The target is a DUF5648 domain-containing protein from Hypholoma sublateritium.

Target sequence: MSGLQSVPFLQLYNATEEDHFYTASQSEANDAINDHGYTAERSTCNIFTQQYAGTIPLYRLFNSVIVDHFYTTDTTQVSNAINDHQYSLEGISGYVYADASYSGSQPFYRMYSSAATDHYYTSDPTDRAIAINSDGYQDEGITAYVPPATASN

Starting binder sequence: QLLNDAEYEKKGKPVRQDMNKPLSQLREILESGLTYPETQAYNQALMDRLEELVEQQKKLEKLFPQPKTGTKKERAKRQEKQIKKRKAQQ

Nothing here has been measured: every structure and every effect on binding is a model's prediction.

## Mutant 1: E38Q

Problem: Would E38Q be considered an affinity-maturing change?

Solution: No, it erodes predicted affinity. The change removes a negative charge from the binder's second helix. Neither version can be placed reliably on the target, so contacts cannot explain the decline. The starting design remains the current lead.

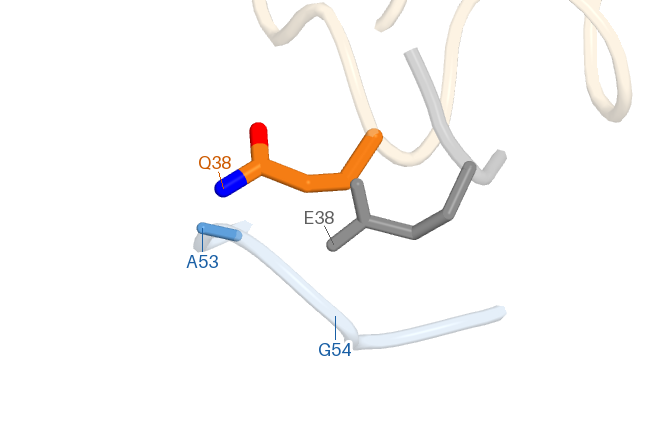
E38Q near target Ala53 and Gly54, with the old side chain gray, the new one orange and target residues blue. The close-ups each come from a single predicted structure, whose polar contacts are dashed; the text counts only contacts that most of the models share.

## Mutant 2: Q79M

Problem: Does the Q79M mutant lose affinity for the target?

Solution: No, predicted affinity is preserved. A hydrophobic side chain replaces an amide in the third helix, but the binder's placement stays uncertain. The change is dropped.

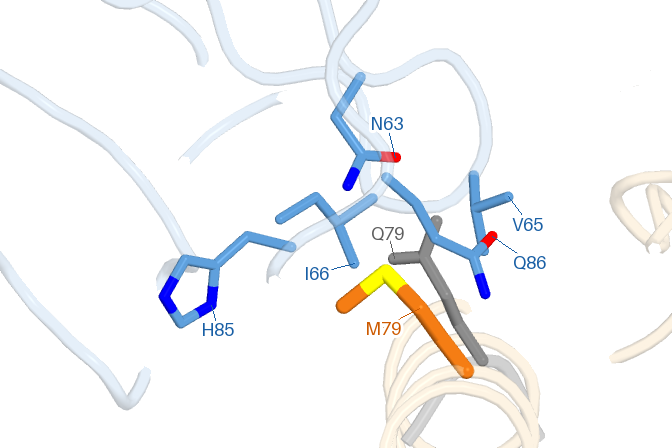
Q79M with target Asn63, Val65, Ile66, His85 and Gln86.

## Mutant 3: L53I

Problem: Does L53I favour binding or disfavour it?

Solution: The prediction favours it. The previously unsettled binder now takes a defined position, with Ile53 in its second helix resting against target Val78 and Ser79. Isoleucine branches closer to the backbone than leucine, which may suit this helical surface. The mutant becomes the current lead.

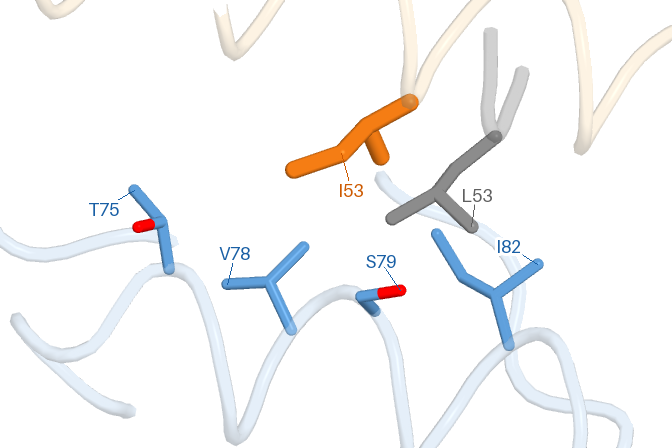
L53I with target Thr75, Val78, Ser79 and Ile82.

## Mutant 4: Y36D

Problem: Determine whether Y36D retains, exceeds or falls short of the current lead's binding.

Solution: It far exceeds it in the model. This binder loop residue lies against target Ala53 as either tyrosine or aspartate, while binder Leu2 loses contact with target Phe21 and Ala32. These contacts do not explain the gain, though a small polar residue may suit the loop better than a bulky ring. Y36D is kept.

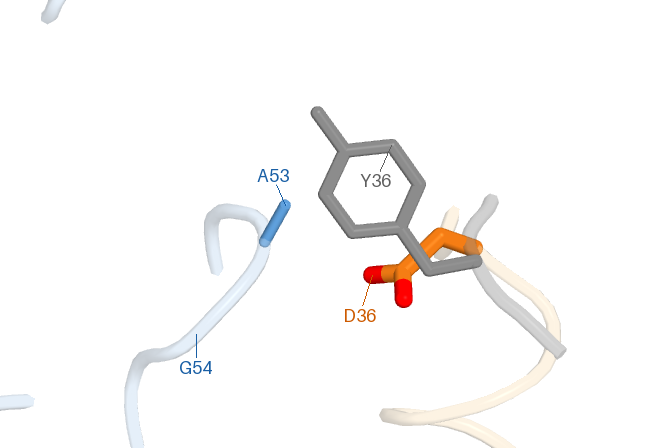
Y36D with target Ala53 and Gly54.

## Mutant 5: I53V

Problem: If we introduced I53V, should we expect the binder to improve?

Solution: No, expect a decline. Binder Ile53 sits against target Val78 and Ser79, whereas valine only grazes them and Ile82. Valine keeps the branching but is a carbon shorter, so reach appears to matter alongside shape. Ile53 stays.

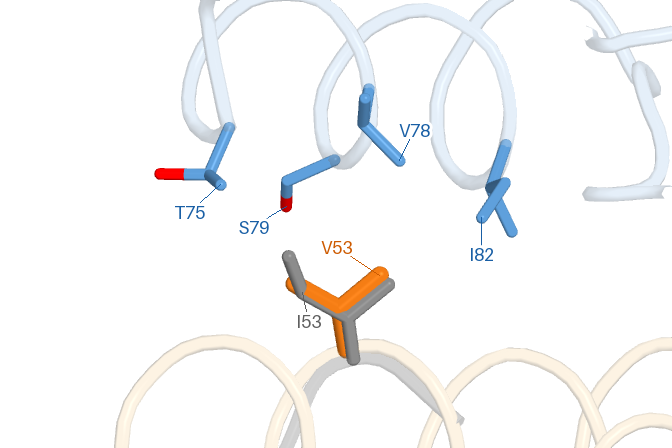
I53V with target Thr75, Val78, Ser79 and Ile82.

## Mutant 6: E80K

Problem: If E80K were adopted, would it be worth keeping for binding purposes?

Solution: Not especially; predicted binding barely changes. Neither side chain at this third-helix position engages the target steadily, which probably explains why reversing the charge matters so little. The current lead stands.

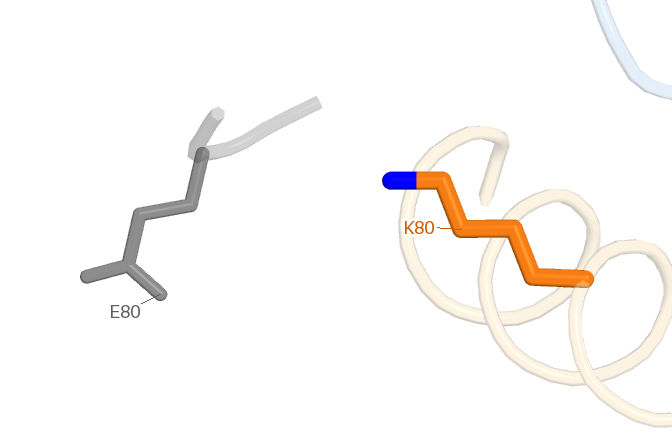
E80K, with the old binder laid onto the new pose and no target residue close enough to draw.

## Mutant 7: Y8F

Problem: Would Y8F count as an affinity-maturing change?

Solution: No, computed affinity stays flat. This binder loop residue has no lasting target contact with or without its hydroxyl. Binder Lys87 picks up contact with target Asp84, to no evident benefit. The change is dropped.

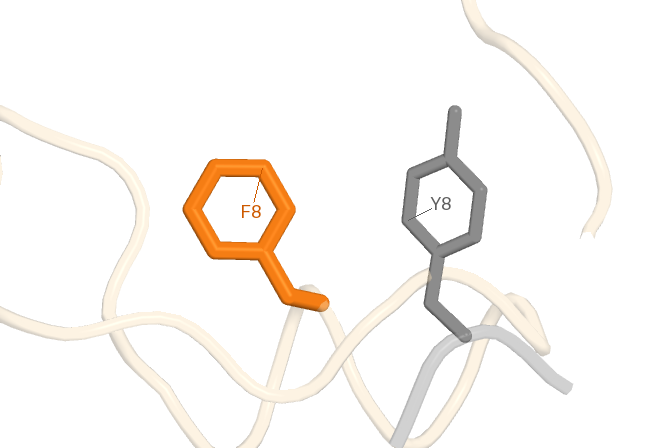
Y8F, with the old binder laid onto the new pose and no target residue within drawing range.

## Mutant 8: Q57I

Problem: Does the Q57I mutant lose affinity?

Solution: Yes, the predicted loss is large. Gln57, in the binder's second helix, lies against target Ile82 and Ser88 and hydrogen-bonds to the backbone of target Leu89. Isoleucine's side chain cannot make that bond, and the mutant has no reliable placement. The amide seems to be an anchor, and Gln57 stays.

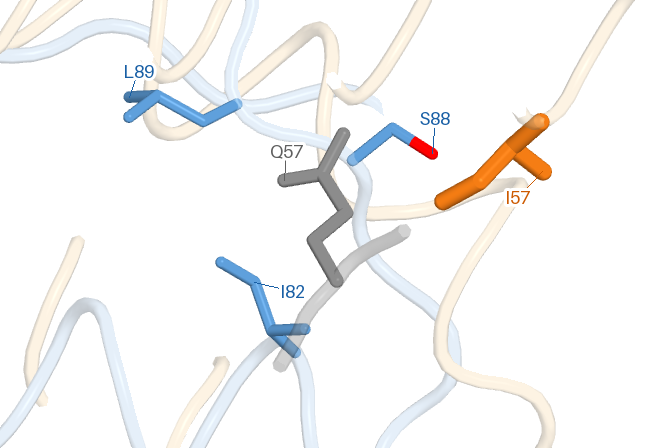
Q57I laid onto the earlier design's pose, with target Ile82, Ser88 and Leu89.

## Mutant 9: Q17L, L34P and R86W

Problem: Do Q17L, L34P and R86W together favour binding or disfavour it?

Solution: They favour it in the model. Binder loop residue 17 stays against target Glu90 but gives up its hydrogen bond there. In another loop, Pro34 nestles against target Gln51, Tyr52 and Ala53, where leucine had no steady partner. Third-helix residue 86 stays free of the target as either arginine or tryptophan. The pose shifts, and binder Thr39 leaves target Gln51.

Proline may help by stiffening its loop and adding contact, but no change is tested alone. All three enter the current lead.

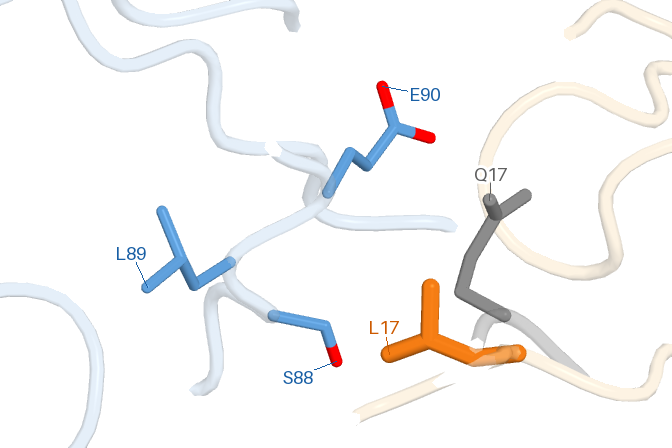
Q17L with target Ser88, Leu89 and Glu90.

## Mutant 10: M47L

Problem: Determine whether M47L retains, exceeds or falls short of the current lead's binding.

Solution: It is predicted to retain it. Neither hydrophobic side chain at this second-helix position holds a target contact. Binder Ile29 newly meets target Gln51, with no apparent advantage. Met47 stays.

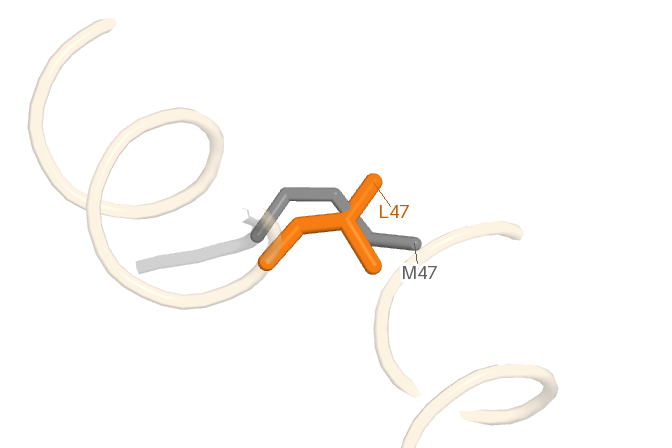
M47L, with no target residue close enough to draw.

## Mutant 11: E9Q, L17K and A76E

Problem: If we introduced E9Q, L17K and A76E, should we expect improvement?

Solution: Yes, a large improvement is expected. In the binder's third helix, Glu76 lies against target Val65 and Ile66, which alanine only brushed; its longer carbon chain plausibly supplies the reach. In the binder's loops, residue 9 remains out of steady contact, and residue 17 trades contact with target Glu90 for a light touch on Ser88.

Target Gln86 gains contacts with binder Leu60 and Gln66, and a hydrogen bond to the backbone of binder Phe64. Binder Lys72 loses hydrogen bonds to target Thr117 and the backbones of Glu17 and Ala116. The credit cannot be divided among the changes, and all three are kept.

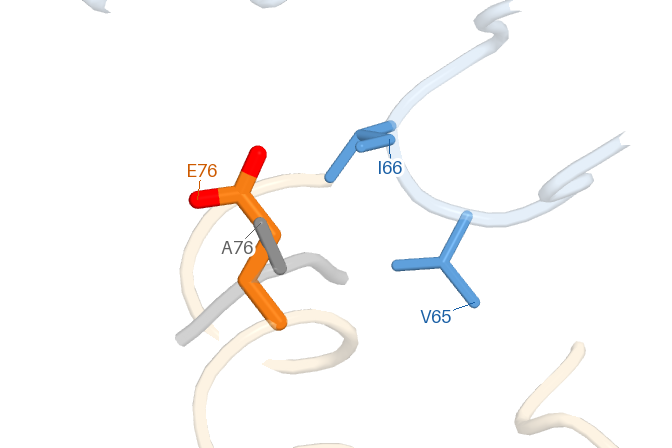
A76E with target Val65 and Ile66.

## Mutant 12: G12A, R49Q and W86K

Problem: Would G12A, R49Q and W86K be worth keeping for binding purposes?

Solution: No, predicted binding declines sharply. Binder loop residue 12 loses its faint contact with target Asp35. In the second helix, Gln49 hydrogen-bonds to target Thr75, which arginine lay against. Binder Trp86 touches and hydrogen-bonds to target Asn83 in the current lead, and lysine does neither.

The pose shifts, parting binder Leu60 and Phe64 from target Gln86 and binder Gln66 from the backbone of target Ser64. These losses may outweigh the new bond, though no single change can be blamed. None is kept.

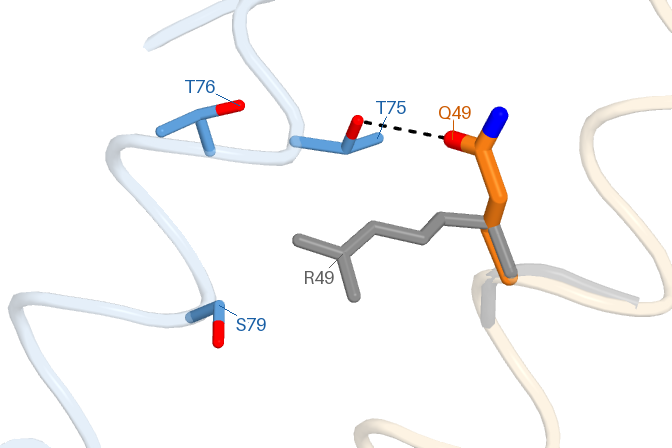
R49Q with target Thr75, Thr76 and Ser79.

## Mutant 13: Q25T, L50I and K72E

Problem: Would Q25T, L50I and K72E be considered affinity-maturing changes?

Solution: No, they erode predicted affinity severely. In the current lead, first-helix Gln25 and third-helix Lys72 rest against target Ile92 and Ile66 respectively, each hydrogen-bonding to its partner's backbone. Second-helix Leu50 lies against target Tyr59. The mutant cannot be placed reliably. A shortened side chain, altered branching or reversed charge could each be responsible, and all are discarded.

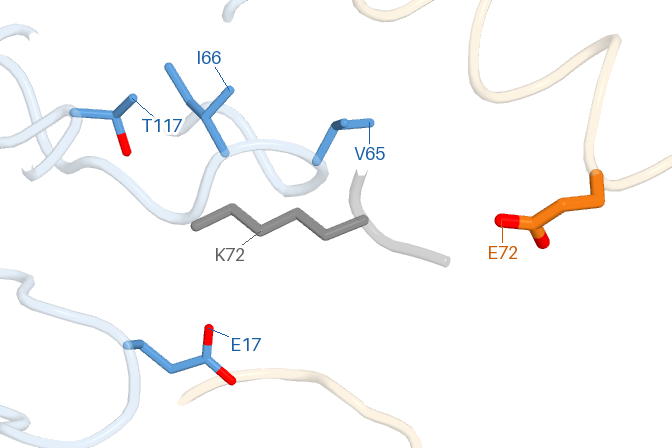
K72E laid onto the earlier design's pose, with target Glu17, Val65, Ile66 and Thr117.

## Mutant 14: K21R, E61I and E76S

Problem: Does the mutant carrying K21R, E61I and E76S lose affinity?

Solution: Yes, much predicted affinity is lost. First-helix residue 21 skims target Glu90 either way. Second-helix Ile61 cannot make glutamate's hydrogen bond to target Ser88, and Ser76, like the earlier alanine, scarcely reaches target Val65 and Ile66.

The pose shifts: binder Pro22 leaves target Leu89 and Gly91, and binder Gln25 loses its bond to target Ile92. Binder Leu23, Leu26 and Lys72 newly meet target Leu89, Ile92 and Glu17 respectively, apparently without compensating. Positions 61 and 76 are the likelier causes, though neither is isolated. The current lead stands.

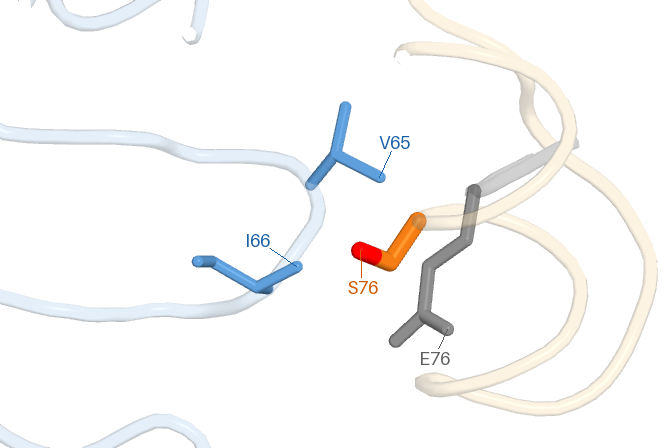
E76S with target Val65 and Ile66.

## Mutant 15: Q56E

Problem: Does Q56E favour binding or disfavour it?

Solution: The model strongly disfavours it. This second-helix residue only grazes target Asn83 in either form, yet the pose shifts. Binder Pro22 and Gln25 again lose their hold on target Leu89, Gly91 and Ile92. Binder Leu60 meets target Asn83, Lys72 hydrogen-bonds to target Thr117, and Arg75 forms a salt bridge with target Glu17. The added negative charge may be unwelcome near target Asp84, but the direct contacts do not establish a cause. Gln56 stays.

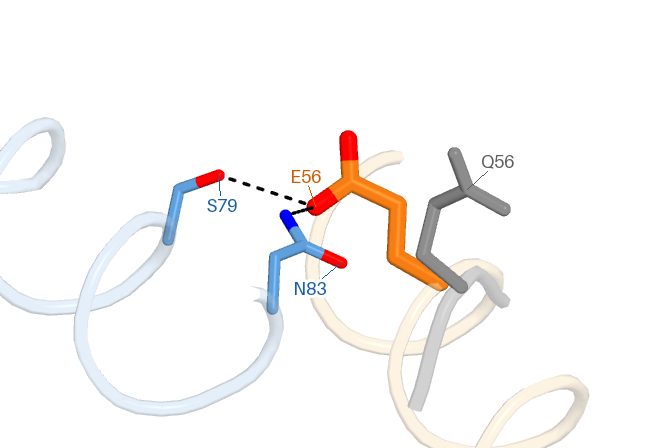
Q56E with target Ser79 and Asn83.

## What the target wants

The best design is mutant 11, predicted to bind far better than the start. It carries E9Q, Q17K, L34P, Y36D, L53I, A76E and R86W.

Final sequence: QLLNDAEYQKKGKPVRKDMNKPLSQLREILESGPTDPETQAYNQALMDRLEEIVEQQKKLEKLFPQPKTGTKKEREKRQEKQIKKWKAQQ

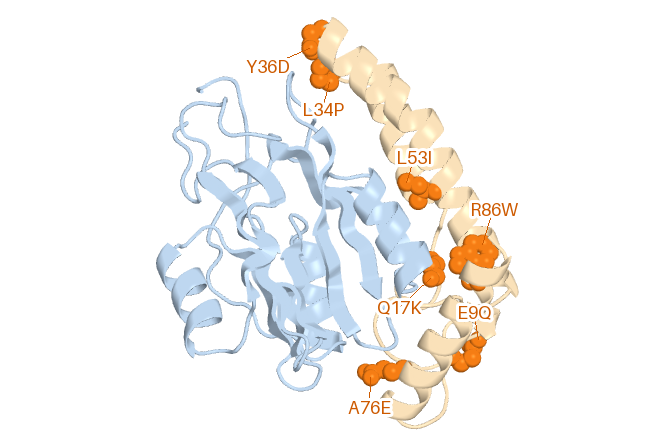
The whole final complex, target pale blue and binder pale orange, with side chains that differ from the start as orange spheres.

The predictions favour a second helix that combines hydrophobic fit with polar anchors. Binder Leu46 and Leu50 cover target Pro57 and Tyr59, while Ile53 fits against target Thr75, Val78 and Ser79 better than leucine or valine appears to. Binder Gln57 supplies an amide for the target's Leu89 backbone, and Glu61 a hydrogen bond to target Ser88. Position 36, just before this helix, is predicted to do much better with aspartate than tyrosine.

Other supports are judged only from grouped changes or the final model. Binder Pro34 sits against target Gln51 to Ala53, and Pro22 and Gln25 hold the strand from target Leu89 to Ile92. Binder Leu60, Phe64, Gln66 and Gln79 surround target Gln86. Long side chains at binder positions 72 and 76 reach the target loop around Ile66, while binder Trp86 and Lys87 pair with target Asn83 and Asp84.

Binder positions 8, 47 and 80 tolerate the changes tried. The predictions argue against shortening Ile53, replacing Gln57 with isoleucine, or putting a negative charge at position 56, however slight its contact looks.